# Fitting an antibody around a terminal tyrosine

A tyrosine ends the chain of this DUF6876 family protein from Bacteroidota, and it lay within the site covered by a designed antibody Fv. Every structure and binding effect here was computed, not measured.

Target: METTLSPQEIRENLAQFHGTENFYKHPLCNVIWTDGAQYVIDSCNAHWLVSDVSIQCDALKDKSEFIKVQLSCENEKGTLEYTNGNGKLLHVHEYRYTDFPLDVIAFYYTNGTLLLPSEY

Starting Fv: VH: EVQLVESGGGLVQPGGSLRLSCAASGFTYKINTMHWVRQAPGKGLEWVASISTIVGKSYYADSVKGRFTISADTSKNTAYLQMNSLRAEDTAVYYCARLHGSAFVLSDYFDYWGQGTLVTVSS VL: DIQMTQSPSSLSASVGDRVTITCRASQSTTNGVAWYQQKPGKAPKLLIYSNNKLQSGVPSRFSGSRSGTDFTLTISSLQPEDFATYYCQQDNLPPFTFGQGTKVEIK

H: and L: mark the antibody's heavy and light chains, each numbered sequentially; residues without a prefix belong to the target. At each step, a script made swaps in the best design so far, called the working design.

## H:p.Val55Ala

H:Val55, in CDR-H2, rested against Thr110, Thr113 and Leu115, with its backbone hydrogen-bonded to Asn111. So here's the deal with the alanine variant: it was predicted to bind far worse, and it was dropped. No reliable binding pose emerged. Valine's branched side chain probably filled a patch that alanine was too small to cover.

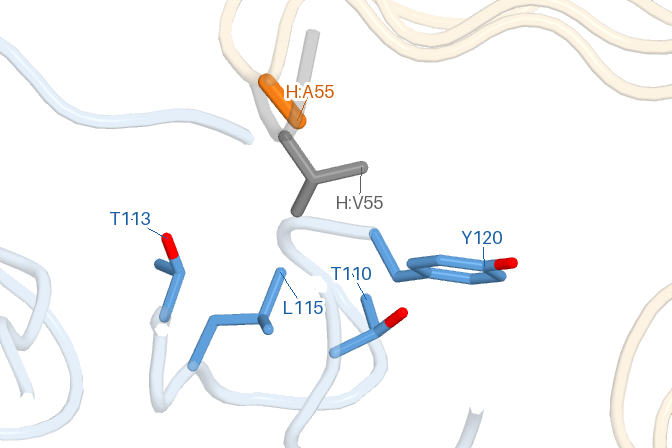
H:p.Val55Ala overlaid on the earlier pose near Thr110, Thr113 and Leu115, with the old side chain gray, the new one orange and target residues blue. The close-ups each come from a single predicted structure, whose polar contacts are dashed; some don't hold up in repeat predictions, and the text doesn't count them.

## H:p.Ser52Asn and L:p.Asn92Gly

H:Ser52, in CDR-H2, only grazed Tyr120, the terminal tyrosine. L:Asn92, in CDR-L3, lay against Phe66 and Gly85, sharing a backbone hydrogen bond with the latter. For predicted binding, the pair was beneficial, and it entered the working design.

H:Asn52 settled against Tyr120 and H:Ile54 reached Glu119, while L:Gly92 merely brushed Gly85. Asparagine's longer reach may have helped, but neither swap was tested alone.

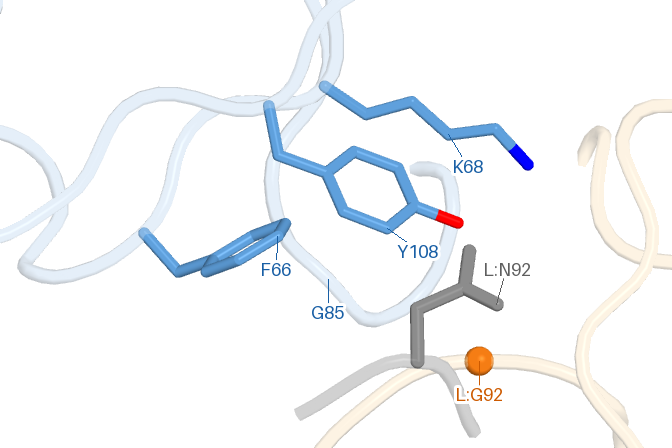
L:p.Asn92Gly beside Phe66, Lys68, Gly85 and Tyr108.

## H:p.Thr33Ser

H:Thr33, in CDR-H1, pressed against Tyr120 and hydrogen-bonded to its backbone. Seemingly, serine raised the modelled affinity, so it was kept.

The hydrogen bond survived without the packing. H:Asn32 bonded to the His18 backbone, H:Leu106 traded Ala106 for Lys68 and Tyr108, and H:Ala103 left Pro117. Perhaps the hydroxyl was what mattered, and shedding a methyl let the loops resettle.

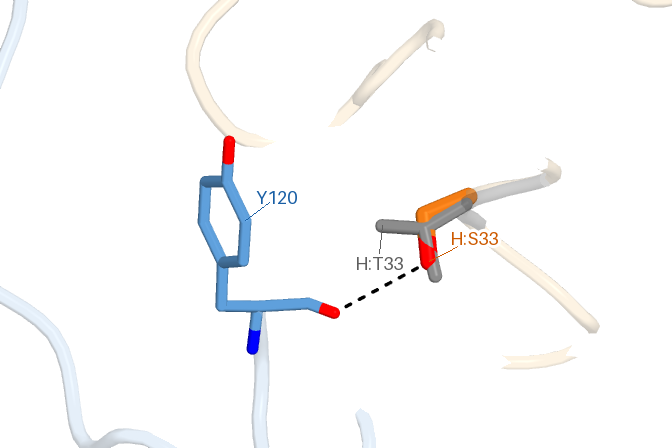
H:p.Thr33Ser next to Tyr120.

## L:p.Pro95Tyr

L:Pro95, in CDR-L3, had no lasting contact with the target. The tyrosine variant was predicted to bind far better and became the working design.

L:Tyr95 lay against Glu65 and hydrogen-bonded to it, L:Pro94 met Phe66, and H:Leu106 returned from Lys68 to Ala106. The H:Lys57 salt bridge to Glu65 disappeared, as did the H:Asn32 bond to His18. Tyrosine likely paid off by spanning a gap and offering the carboxylate a hydrogen-bond donor.

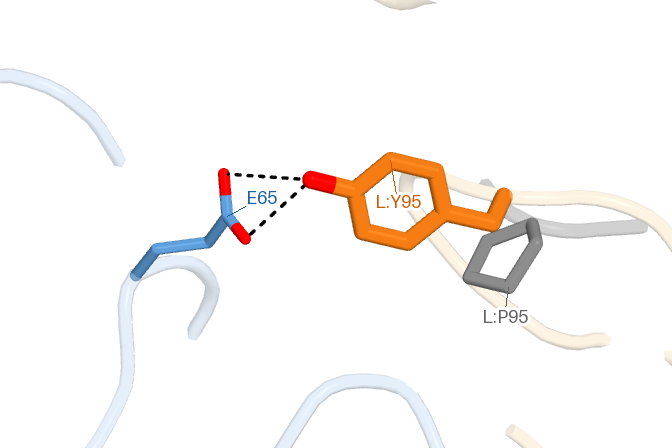
L:p.Pro95Tyr with Glu65.

## H:p.Phe104His

H:Phe104, in CDR-H3, leaned on the helix residues Arg11 and Leu14. For computed binding, histidine was neutral, and phenylalanine stayed. H:His104 kept Arg11 and exchanged Leu14 for Val104, suggesting that a smaller, more polar ring could serve here too.

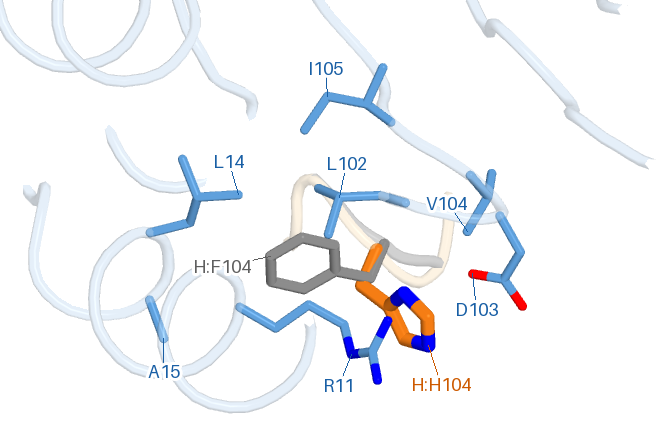
H:p.Phe104His among Arg11, Leu14, Ala15 and Val104.

## H:p.Asp108Gly

H:Asp108, also in CDR-H3, sat against the target's Tyr108 and hydrogen-bonded to it. The glycine variant's predicted affinity was far lower, so it was discarded. The model found no convincing pose. Glycine removed a good acceptor for the tyrosine hydroxyl and may also have loosened the loop.

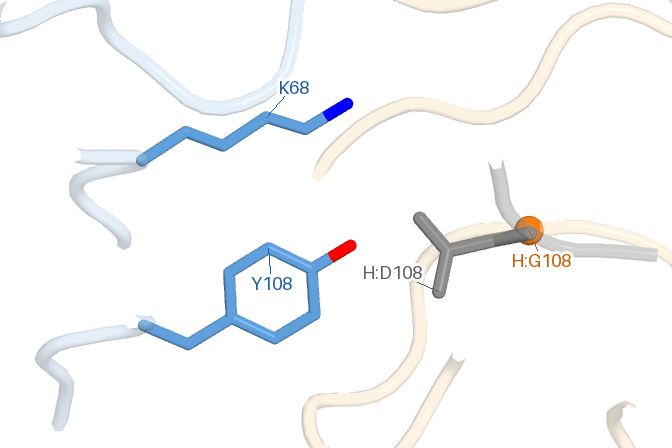
H:p.Asp108Gly overlaid on the earlier pose, near Lys68 and Tyr108.

## H:p.Tyr29Phe and L:p.Leu93Phe

H:Tyr29, in CDR-H1, rested on His18. L:Leu93, in CDR-L3, nestled among Phe66, Lys68 and Tyr108, with a backbone hydrogen bond to Gly85. Here's the deal with this pair: it was expected to bind worse, and it was left behind.

H:Phe29 still met His18, while L:Phe93 kept leucine's contacts and added packing against Gly85 and Tyr120. However, L:Thr30 stopped packing against Gly87, L:Tyr95 stopped packing against Glu65, and L:Asp91 lost its bond to Lys68. The larger ring may have displaced its neighbors, though the missing heavy-chain hydroxyl could also be responsible.

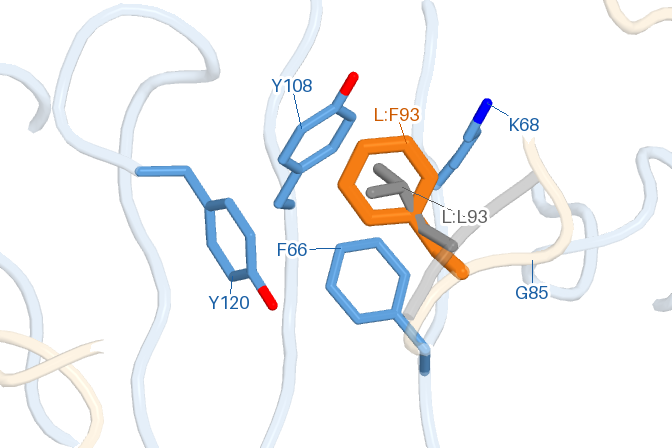
L:p.Leu93Phe among Phe66, Lys68, Gly85, Tyr108 and Tyr120.

## H:p.Gly101Ala

H:Gly101, in CDR-H3, skimmed Pro117 and Ser118. For predicted binding, alanine was neutral, and it was not adopted.

H:Ala101 touched Tyr108 and Pro117, H:Ala103 regained Pro117, and H:Asn32 regained His18. H:Asp108 formed a salt bridge with Lys68 but stopped packing against Tyr108. There was apparently room for a methyl, though the added contacts brought no clear gain.

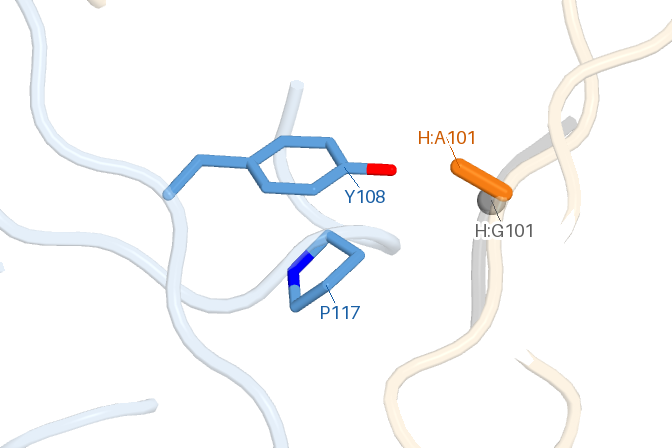
H:p.Gly101Ala beside Tyr108 and Pro117.

## L:p.Asp91Ser and L:p.Gly92Leu

In CDR-L3, the L:Asp91 backbone hydrogen-bonded to Lys68, and L:Gly92 brushed Gly85 and Asn86. Seemingly, modelled affinity was about the same with both swapped, so the working design stood.

L:Ser91 only grazed Gly85, and L:Leu93 lost Lys68. Meanwhile, L:Leu92 reached Asn86 and H:Ile54 reached Leu115. Gains and losses may have cancelled.

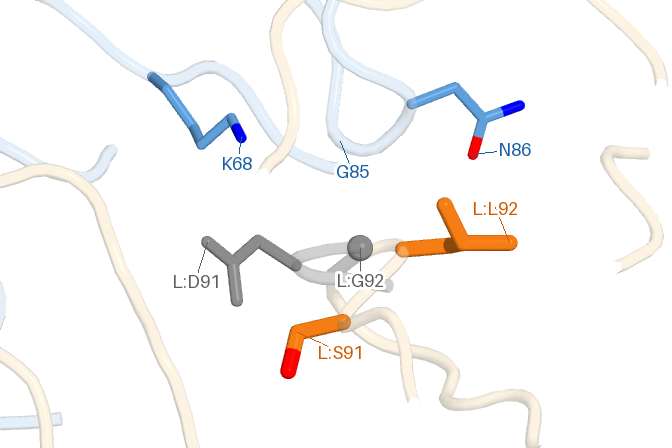
L:p.Asp91Ser and L:p.Gly92Leu near Lys68, Gly85 and Asn86.

## H:p.Lys57Gln and L:p.Asn31Ser

H:Lys57, in CDR-H2, lay against Asn111. L:Asn31, in CDR-L1, touched Asn86 and hydrogen-bonded to Lys68 and the Gly85 backbone. This variant was predicted to bind about equally well and was not kept.

H:Gln57 retained Asn111, and L:Ser31 bonded to the backbones of Asn86 and Gly87 instead. L:Thr29 met Gly87, and H:Asp108 formed a salt bridge with Lys68. The target's glycine-rich loop appeared to offer alternative partners for small polar side chains.

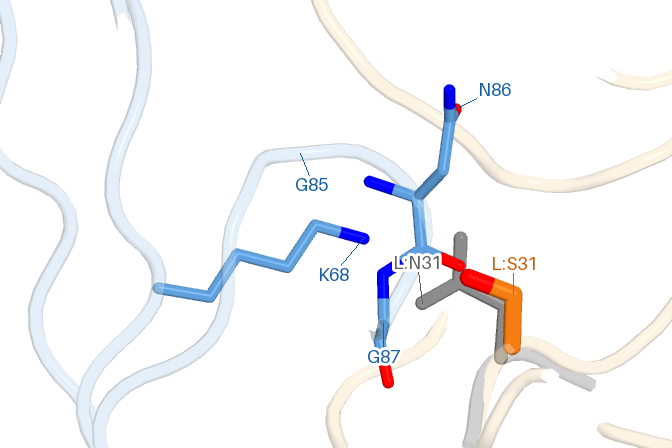
L:p.Asn31Ser with Lys68, Gly85, Asn86 and Gly87.

## H:p.Tyr59Trp

H:Tyr59, beside the other CDR-H2 contacts, made only glancing contact with Glu65, Thr110 and Tyr120. For computed binding, tryptophan was neutral, and tyrosine remained.

H:Trp59 hydrogen-bonded to Glu65 and lay against Tyr120, and the H:Lys57 salt bridge to Glu65 returned. These contacts do not explain the flat result.

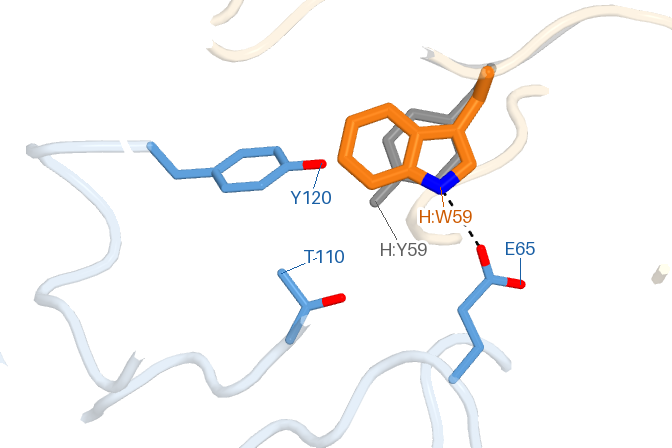
H:p.Tyr59Trp near Glu65, Thr110 and Tyr120.

## L:p.Gly92Gln

L:Gly92 lay just within reach of Gly85 and Asn86. With glutamine, the expected affinity was about the same, so glycine stayed.

L:Gln92 touched that loop just as lightly. L:Asp91 exchanged its backbone bond to Lys68 for a salt bridge, while L:Asn31 stopped packing against Asn86 and L:Leu93 against Lys68. The longer side chain probably found little to grip.

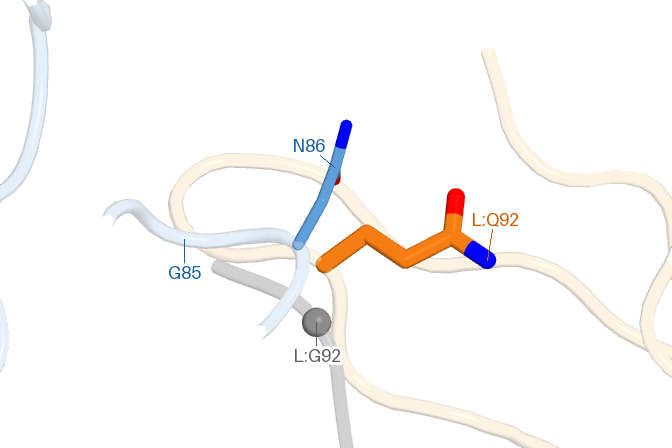
L:p.Gly92Gln beside Gly85 and Asn86.

## H:p.Lys30Ile

H:Lys30, in CDR-H1, made no consistent target contact. So here's the deal with isoleucine: predicted binding was about the same, and the swap was not retained. H:Ile30 also stayed clear of the target, which likely explains why losing the charge mattered little.

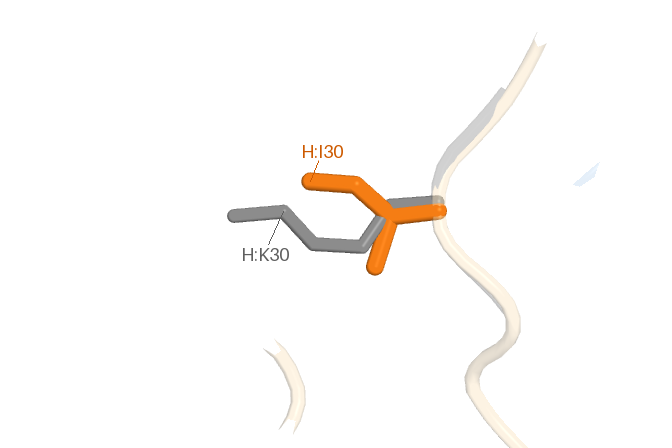
H:p.Lys30Ile, with no target residue close enough to draw.

## H:p.Tyr59Ala

H:Tyr59 still only skirted Glu65, Thr110 and Tyr120. For modelled binding, alanine was neutral, leaving the working design unchanged.

H:Ala59 made no stable contact, while H:Asn52 gained a hydrogen bond to the Tyr120 backbone. With both larger and smaller residues tolerated, this position probably contributed little.

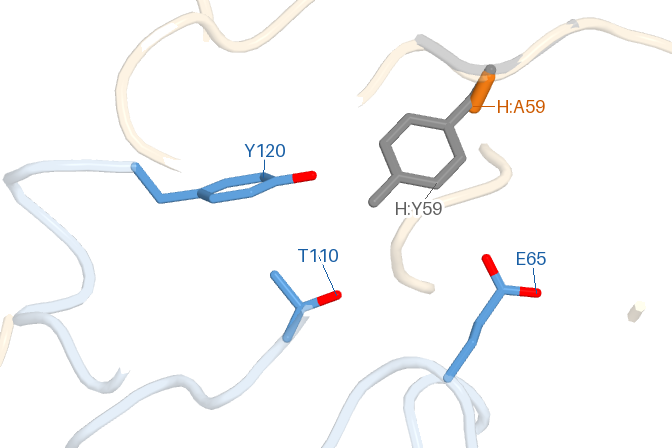
H:p.Tyr59Ala near Glu65, Thr110 and Tyr120.

## What this target wants

The best design combined H:p.Thr33Ser, H:p.Ser52Asn, L:p.Asn92Gly and L:p.Pro95Tyr. It had a confidently modelled interface and was predicted to bind far better than the starting Fv.

Final Fv: VH: EVQLVESGGGLVQPGGSLRLSCAASGFTYKINSMHWVRQAPGKGLEWVASINTIVGKSYYADSVKGRFTISADTSKNTAYLQMNSLRAEDTAVYYCARLHGSAFVLSDYFDYWGQGTLVTVSS VL: DIQMTQSPSSLSASVGDRVTITCRASQSTTNGVAWYQQKPGKAPKLLIYSNNKLQSGVPSRFSGSRSGTDFTLTISSLQPEDFATYYCQQDGLPYFTFGQGTKVEIK

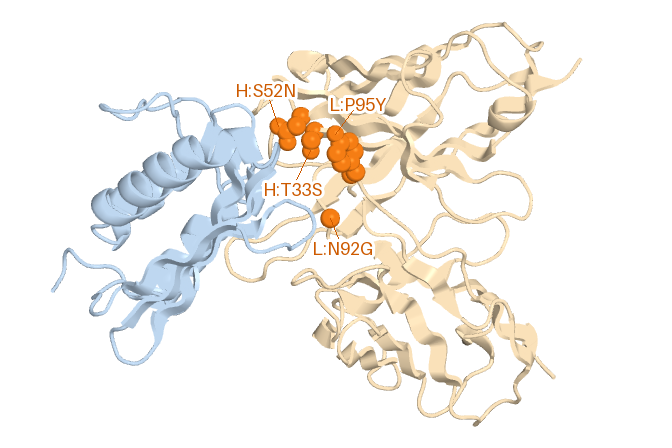
The final complex, with the target pale blue, the antibody pale orange and the changed side chains as orange spheres.

The predictions favored a branched hydrophobic residue, H:Val55, against Thr110, Thr113 and Leu115; a hydrogen-bond acceptor, H:Asp108, at Tyr108; and a long aromatic donor, L:Tyr95, reaching Glu65. At Tyr120, they favored the small hydroxyl side chain of H:Ser33, with H:Asn52 alongside, although that asparagine arrived together with L:Gly92.

Either ring tested at H:104 suited the patch around Arg11, and small polar CDR-L1 residues matched the backbone from Gly85 to Gly87. H:30 and H:59 looked permissive, as did glycine or glutamine at L:92, and extra contacts alone did not guarantee improvement. The predictions argued against trimming H:Val55 to alanine or H:Asp108 to glycine, and against combining phenylalanines at H:29 and L:93.